User: What is the target, and where does the binder sit on it?

Expert: It is a DUF7674 domain-containing protein from Gammaproteobacteria, possibly just one domain of it. The binder, a nanobody, faces a helical surface with both acidic and hydrophobic side chains. All structures and outcomes here are computed, and none is measured.

User: Here are the sequences, each numbered sequentially rather than by an antibody scheme.

Target: MIDKEDAIKRLVKAYPYYLDELQRSMSSFLGGEGEILWFMMISSALSTAVTNSFTSNNYEFSDALFLEIENLIENGSQEVSDIVCTGFLESMQNQTKLPSRYWAPLLGKRATDFCKAMDDFHGVKTEGLVCYKA

Starting nanobody: EVQLLESGGGLVQPGGSLRLSCAASGRVSYIYLMAWFRQAPGKERELVSEIYRDGDSKYADSVKGRFTISRDNSKNTLYLQMNSLKPEDTAVYYCNALVSVSREYGAYWGQGTLVTVSS

The predicted pose of the binder on its target:
């Protein structure tokens, strides 16, 4: 299973703008005792990198990114799957100002299923989610 | 299959207290998010409170300071402590959970438990 350190390495390789954001925000991912805040590193930095790039009309590397998102949900440890879903995807659904129609169509089946389940849980709809046949 | 079963509803006087419970059973691998919803007669279902696995929680403005949500992850059980109850709290209360089963996420609902606040 892919652990959280490997997940960051894979995401950096798939989406270079994530590395740029990690480097810009490095101090934000250390706790008061110097510990690494893994949830923040994946959820906040990645969603910020995607949002900034897409807002600038830059979709380079997005296919590679969302393929890796699918891989991490499928083959990551439970912690990695949770951070990708409840950190990154939830941040895209609930915190970013980028309209969902710009990123939601790019999701694979696993990521789409999570976003639909979150929609069902809250009684709302994320626009742009693809209909995958059961 | 995941099943949610609510209990603890009943008739109580204004100013009274009740504690609702919701037990999750079946193929429960991981419960990320749990919530209480309620539906009063003739009204739409509304979110009362929700709680993440780590204990982070949110409340509707109408219940803040009176209701406390909690969960016991070891028992997959959700609780709602309802204090200072008012007649407008009368509703069917539904348990809701966002569950991962074999890496597939789904929302599950209980059948509801009735809370009546009346003199």
């Amino acid at each position: 299973m892919i652990d959280k350190e490997d997940a960051i390495k894979r995401l950096v390789k798939a989406y270079p703008y994530y590395l740029d954001e990690l480097q810009r925000s490095m101090s934000s991912f250390l706790g008061g005792e110097g510990e690494i805040l893994w949830f923040m590193m994946i959820s906040s930095a990645l969603s910020t990198a995607v949002t900034n790039s897409f807002t600038s009309n830059n979709y380079e590397f997005s296919d590679a990114l969302f393929l890796e998102i699918e891989n991490l949900i499928e083959n990551g440890s439970q912690e990695v799957s949770d951070i990708v879903c409840t950190g990154f995807l939830e941040s895209m659904q609930n915190q970013t100002k980028l309209p969902s129609r710009y990123w939601a169509p790019l999701l694979g089946k696993r990521a789409t299923d999570f976003c639909k389940a979150m929609d069902d849980f809250h009684g709302v709809k994320t626009e742009g989610l693809v209909c995958y046949k059961a | 299959e995941v099943q949610l079963l609510e209990s603890g509803g009943g008739l109580v006087q204004p100013g009274g207290s009740l504690r609702l419970s919701c037990a999750a059973s079946g193929r429960v691998s991981y419960i990320y998010l749990m919530a209480w919803f309620r539906q009063a007669p003739g009204k739409e279902r509304e979110l009362v409170s929700e709680i993440y696995r780590d204990g982070d929680s949110k409340y509707a403005d109408s219940v803040k300071g009176r209701f406390t949500i909690s969960r016991d992850n070891s028992k997959n059980t959700l609780y709602l402590q309802m204090n200072s109850l008012k007649p407008e709290d009368t509703a069917v209360y539904y348990c809701n959970a966002l569950v991962s089963v074999s890496r597939e996420y789904g929302a599950y609902w209980g059948q509801g438990t009735l809370v009546t606040v009346s003199s």

With that nanobody as the reference, what do Y30Q and L98M do?

Expert: Predicted binding is greatly reduced. In the reference, CDR1's Tyr30 lies against target Gln78 and Asp82, hydrogen bonding to the latter, while CDR3's Leu98 rests on target Ala117, Met118 and Phe121. The new design has no reliable pose. Losing the ring or the branched leucine could be responsible.

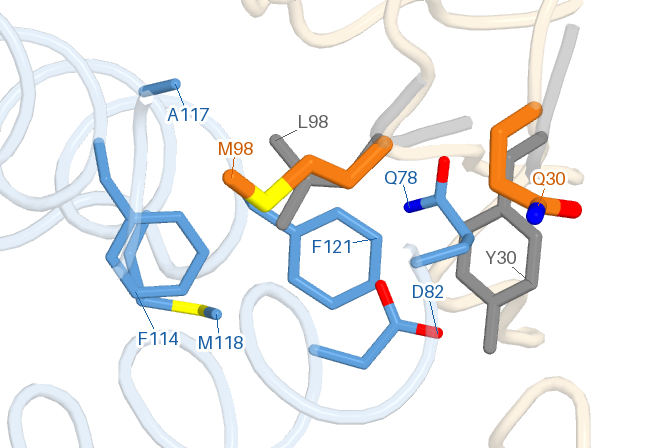
L98M and Y30Q near target Gln78, Asp82, Met118 and Phe121, with old side chains gray, new ones orange and target residues blue. Each close-up shows one of several predicted models, with close polar atoms joined by dashes; the text goes by what most predictions agree on, which may be fewer bonds.

User: What about Y30F with L33A?

Expert: Predicted binding is essentially unchanged, so the reference stays. Phe30 loses the tyrosine's contacts, including its hydrogen bond, while Ala33 in CDR1 still touches target Phe121. That bond appears dispensable here, at least while a ring remains.

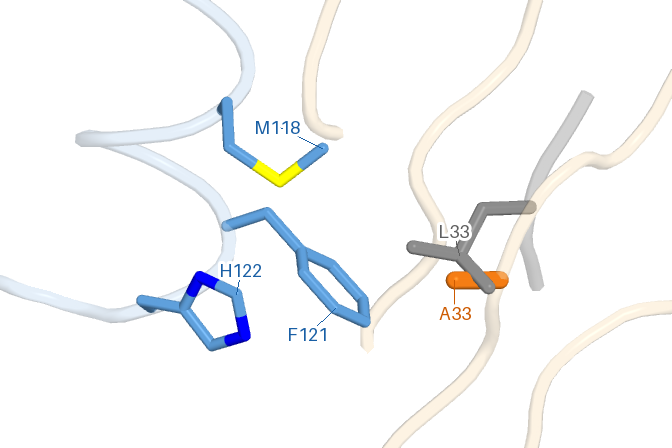
L33A beside target Met118, Phe121 and His122.

User: And Y30T with Y52L?

Expert: This pair reduces predicted binding. Thr30 makes no lasting contact, and Leu52 in CDR2 gives up the tyrosine's hydrogen bond to target Glu90. Elsewhere, binder Leu33 reaches target Met118 and binder Tyr105 hydrogen bonds to target Asp82, but these gains apparently fall short.

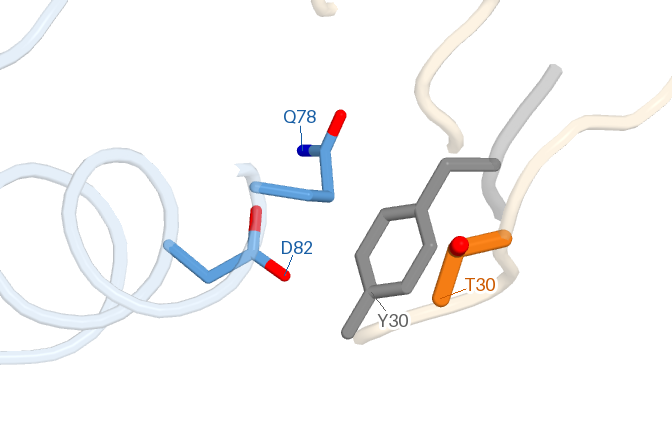
Y30T beside target Gln78 and Asp82.

User: How does a design with Y32N and R103D fare?

Expert: Predicted binding is sharply reduced, with no dependable pose. CDR1's Tyr32 ordinarily rests on target Thr86, and CDR3's Arg103 hydrogen bonds to the backbone of target Ile73 and Gly76. Asparagine offers less packing surface, and aspartate puts negative charge near target Glu74. Either could be costly.

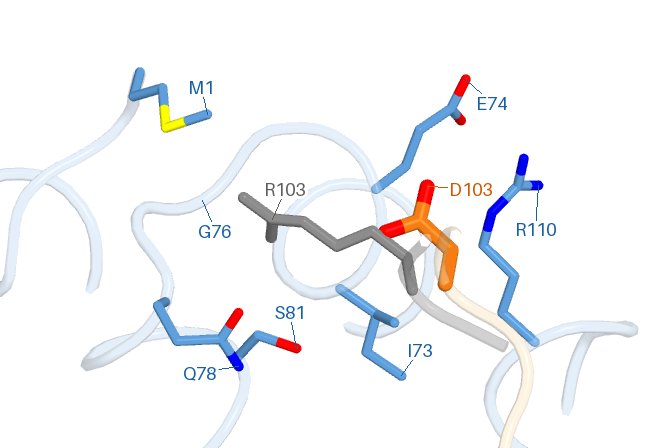
R103D near target Ile73, Glu74, Gly76 and Arg110.

User: What happens with Y52L and S102D?

Expert: Predicted binding is improved, and this becomes the reference. Position 52 again loses its bond to target Glu90, and CDR3's position 102 has no stable contact before or after. Binder Tyr32 now reaches target Phe114, Leu33 meets target Met118, and Arg103 forms a salt bridge with target Glu74. Backbone hydrogen bonds to target Phe121 and Gly76 disappear. The benefit may be an indirect resettling of the loops. Since Y52L is common to both designs, Y30T looks the likelier cause of the earlier reduction.

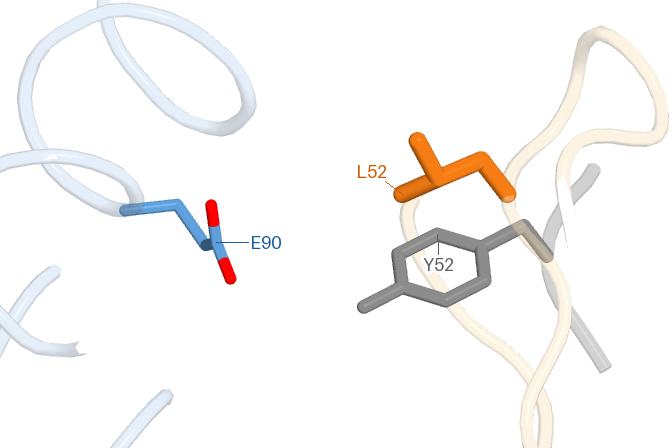
Y52L beside target Glu90.

User: Next, Y30R with Y105T?

Expert: There is a large reduction in predicted binding. In this reference, CDR3's Tyr105 lies across target Arg110, Asp113 and Phe114, and binder Tyr30 still meets target Gln78 and Asp82. With both rings gone, no trustworthy pose emerges. Threonine is probably too small to cover the same surface.

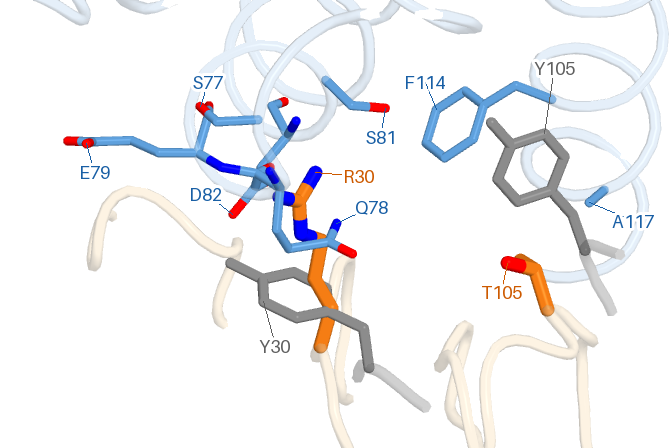
Y105T and Y30R overlaid on the reference pose, near target Gln78, Asp82 and Phe114.

User: What do V99A and Y105F give?

Expert: They improve predicted binding, and both carry forward. Phe105 covers the same three target residues as tyrosine, so the hydroxyl seems unnecessary. CDR3's position 99 has no regular contact as either valine or alanine. The contacts do not explain the gain.

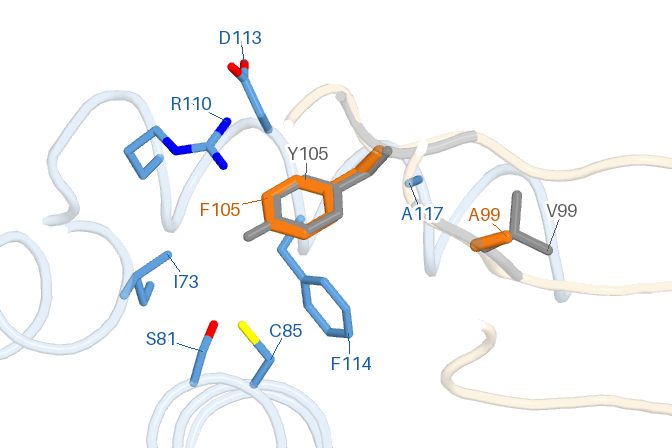
Y105F and V99A near target Arg110, Asp113 and Phe114.

User: How about Y32L with N96Q?

Expert: Predicted binding is greatly reduced, and the pose becomes uncertain. Binder Tyr32 by now hydrogen bonds to target Gln78 and lies against Asp82, Thr86 and Phe114. CDR3's Asn96 touches target Phe121 and again bonds to its backbone. Leucine cannot supply the tyrosine's hydrogen bond, and the longer glutamine may fit poorly.

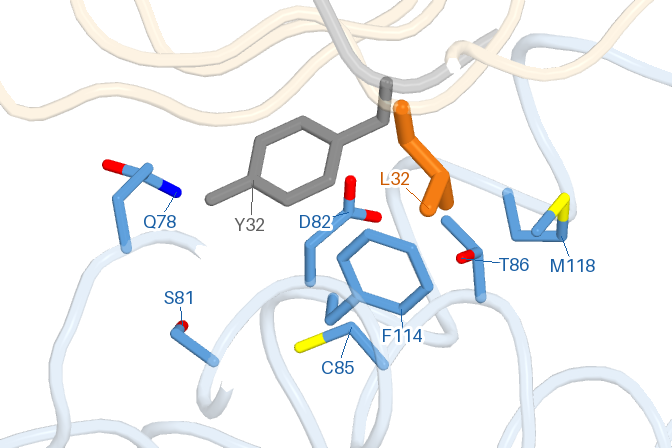
Y32L overlaid on the reference pose, near target Gln78, Asp82, Thr86 and Phe114.

User: And Y30N with L33D?

Expert: Here predicted binding is reduced. Asn30 keeps the hydrogen bond to target Asp82 but loses the ring's packing. Asp33 still touches target Phe121, but leaves Met118 and sits near target Glu90, where like charges probably repel. Despite some new contacts, binder Tyr32 also loses target Phe114, and Arg103 loses its salt bridge.

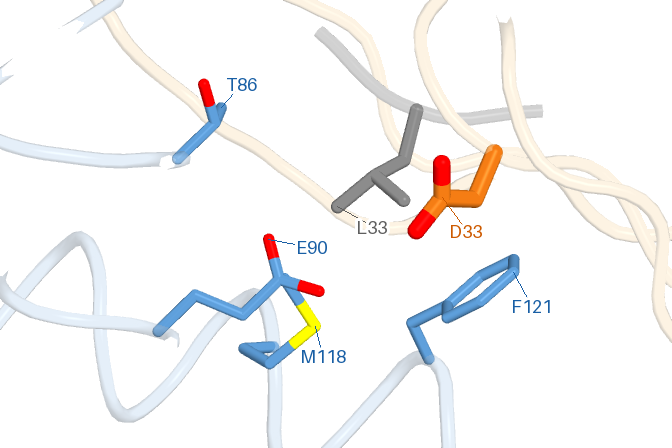
L33D among target Thr86, Glu90, Met118 and Phe121.

User: What is the result of L98T and G106L?

Expert: Predicted binding is strongly reduced, leaving no credible pose. Binder Leu98 sits among target Phe114, Ala117, Met118 and Phe121, a hydrophobic patch that the smaller, more polar threonine would likely fill poorly. CDR3's Gly106 only grazes target Ala117, and leucine there could crowd the interface or strain the loop.

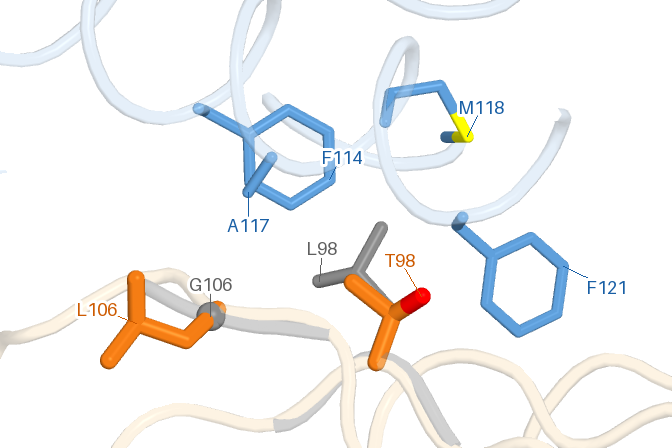
L98T and G106L overlaid on the reference pose, near target Phe114, Ala117, Met118 and Phe121.

User: What about D54L with L98P?

Expert: The design shows greatly reduced predicted binding and cannot be placed reliably. CDR2's Asp54 has no persistent contact to lose, so suspicion falls on proline, which removes Leu98's reach into the hydrophobic patch and constrains the backbone. Neither mutation is tested alone, however.

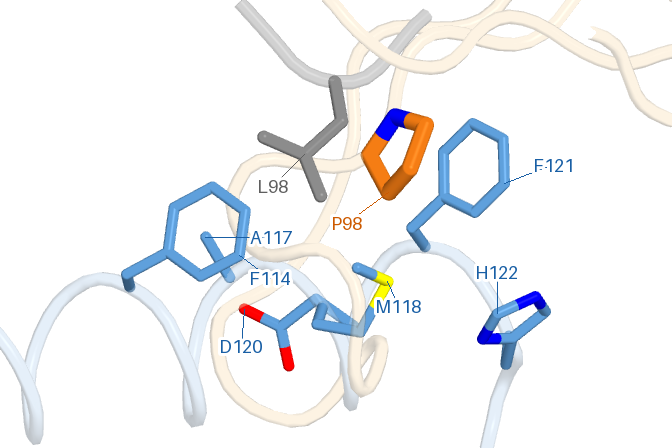
L98P overlaid on the reference pose, near target Phe114, Ala117, Met118 and Phe121.

User: And L52K with S100R?

Expert: Predicted binding is improved, making this the new reference. Binder Leu52 has come to rest on target Thr86; lysine instead lies against target Phe39 and hydrogen bonds to Thr86's backbone. In CDR3, Arg100 bonds to target Gln78, where serine makes no lasting contact. Binder Leu33 also trades target Met118 for Thr86. Both long, positive side chains plausibly suit this acidic surface, though their contributions cannot be separated.

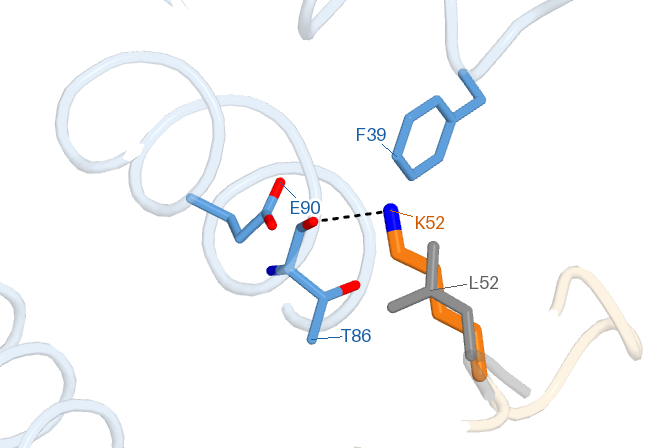
L52K beside target Phe39, Thr86 and Glu90.

User: What follows from S29D and K58N?

Expert: Predicted binding is about unchanged, and neither is kept. CDR1's position 29 stays out of steady contact, and CDR2's Asn58 loses only the lysine's faint touch on target Glu90. Both positions appear peripheral.

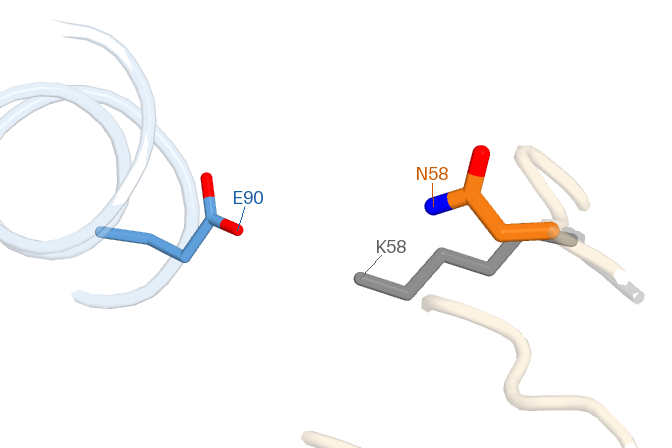
K58N near target Glu90.

User: How do Y32K and L98Y fare?

Expert: Predicted binding is heavily reduced, without a convincing pose. Lysine replaces the binder ring that spans target Gln78, Asp82, Thr86 and Phe114, while tyrosine may be too bulky for Leu98's place in the hydrophobic patch.

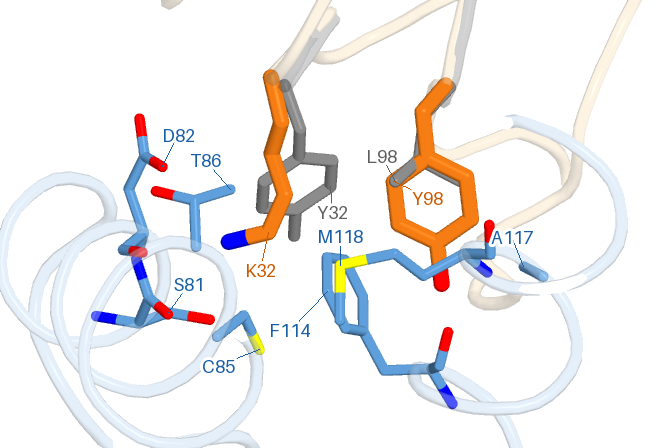
Y32K and L98Y overlaid on the reference pose, near target Asp82, Thr86, Phe114 and Met118.

User: What about A97L with R103H?

Expert: They leave predicted binding roughly unchanged, so the reference stands. CDR3's position 97 only brushes target Phe121 either way. His103 keeps the backbone hydrogen bond with target Arg110, losing both the salt bridge to target Glu74 and the like-charge approach to Arg110. Those losses may offset each other.

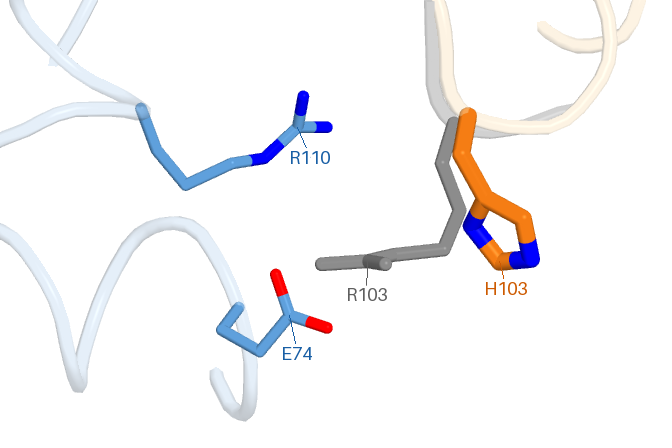
R103H beside target Glu74 and Arg110.

User: And Y30R with F105L?

Expert: Predicted binding is greatly reduced, and no pose is well supported. The binder loses one ring against target Gln78 and Asp82 and another against target Arg110, Asp113 and Phe114. Leucine may be a poor substitute for a flat aromatic face, but Y30R accompanies both nonaromatic replacements at 105 and could itself explain the losses.

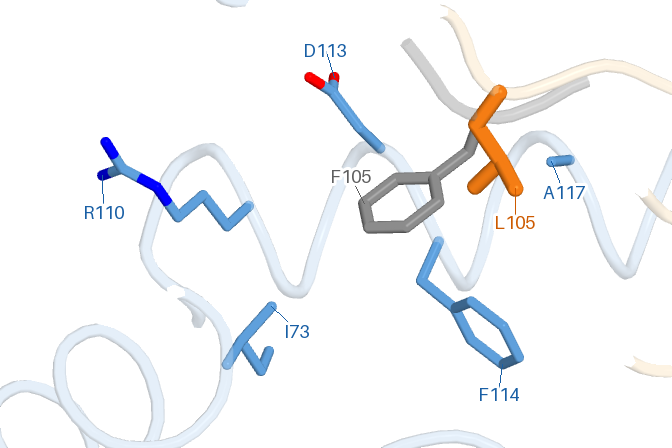
F105L near target Arg110, Asp113 and Phe114.

User: Which design is best overall?

Expert: The current reference, carrying Y52K, V99A, S100R, S102D and Y105F relative to the start. Its predicted binding is greatly improved, and its interface is modelled with confidence.

Final nanobody: EVQLLESGGGLVQPGGSLRLSCAASGRVSYIYLMAWFRQAPGKERELVSEIKRDGDSKYADSVKGRFTISRDNSKNTLYLQMNSLKPEDTAVYYCNALARVDREFGAYWGQGTLVTVSS

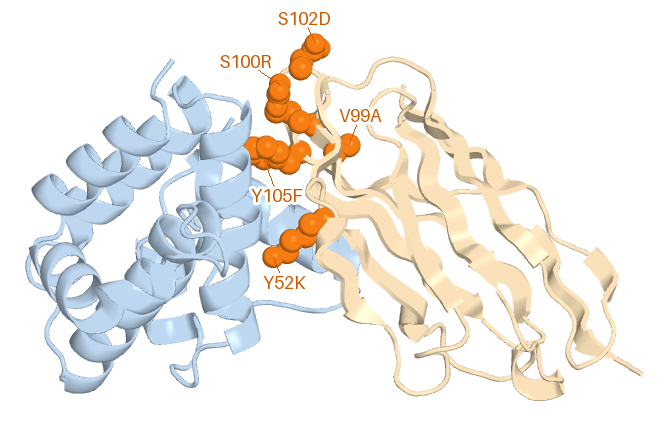
The final complex, with the target pale blue, the binder pale orange and side chains that differ from the start as orange spheres.

User: So what does this target want from a binder?

Expert: The predictions favor covering the hydrophobic patch at target Phe114, Ala117, Met118 and Phe121 with binder Leu98, while Leu33, Ala35, Glu50, Asn96 and Ala107 surround target Phe121. Glu50 also hydrogen bonds to target His122. They favor binder rings too: Tyr30 and Tyr32 near target Gln78 and Asp82, and Phe105 against target Arg110, Asp113 and Phe114. Long, positive donors at binder positions 52 and 100 suit the polar edges, while 103 accepts arginine or histidine.

Because mutations come in pairs, the cautions are inferences. The predictions argue against replacing Leu98 or Tyr32, removing the ring at 30 or 105, and placing acids at binder positions 33 or 103, near target Glu90 and Glu74.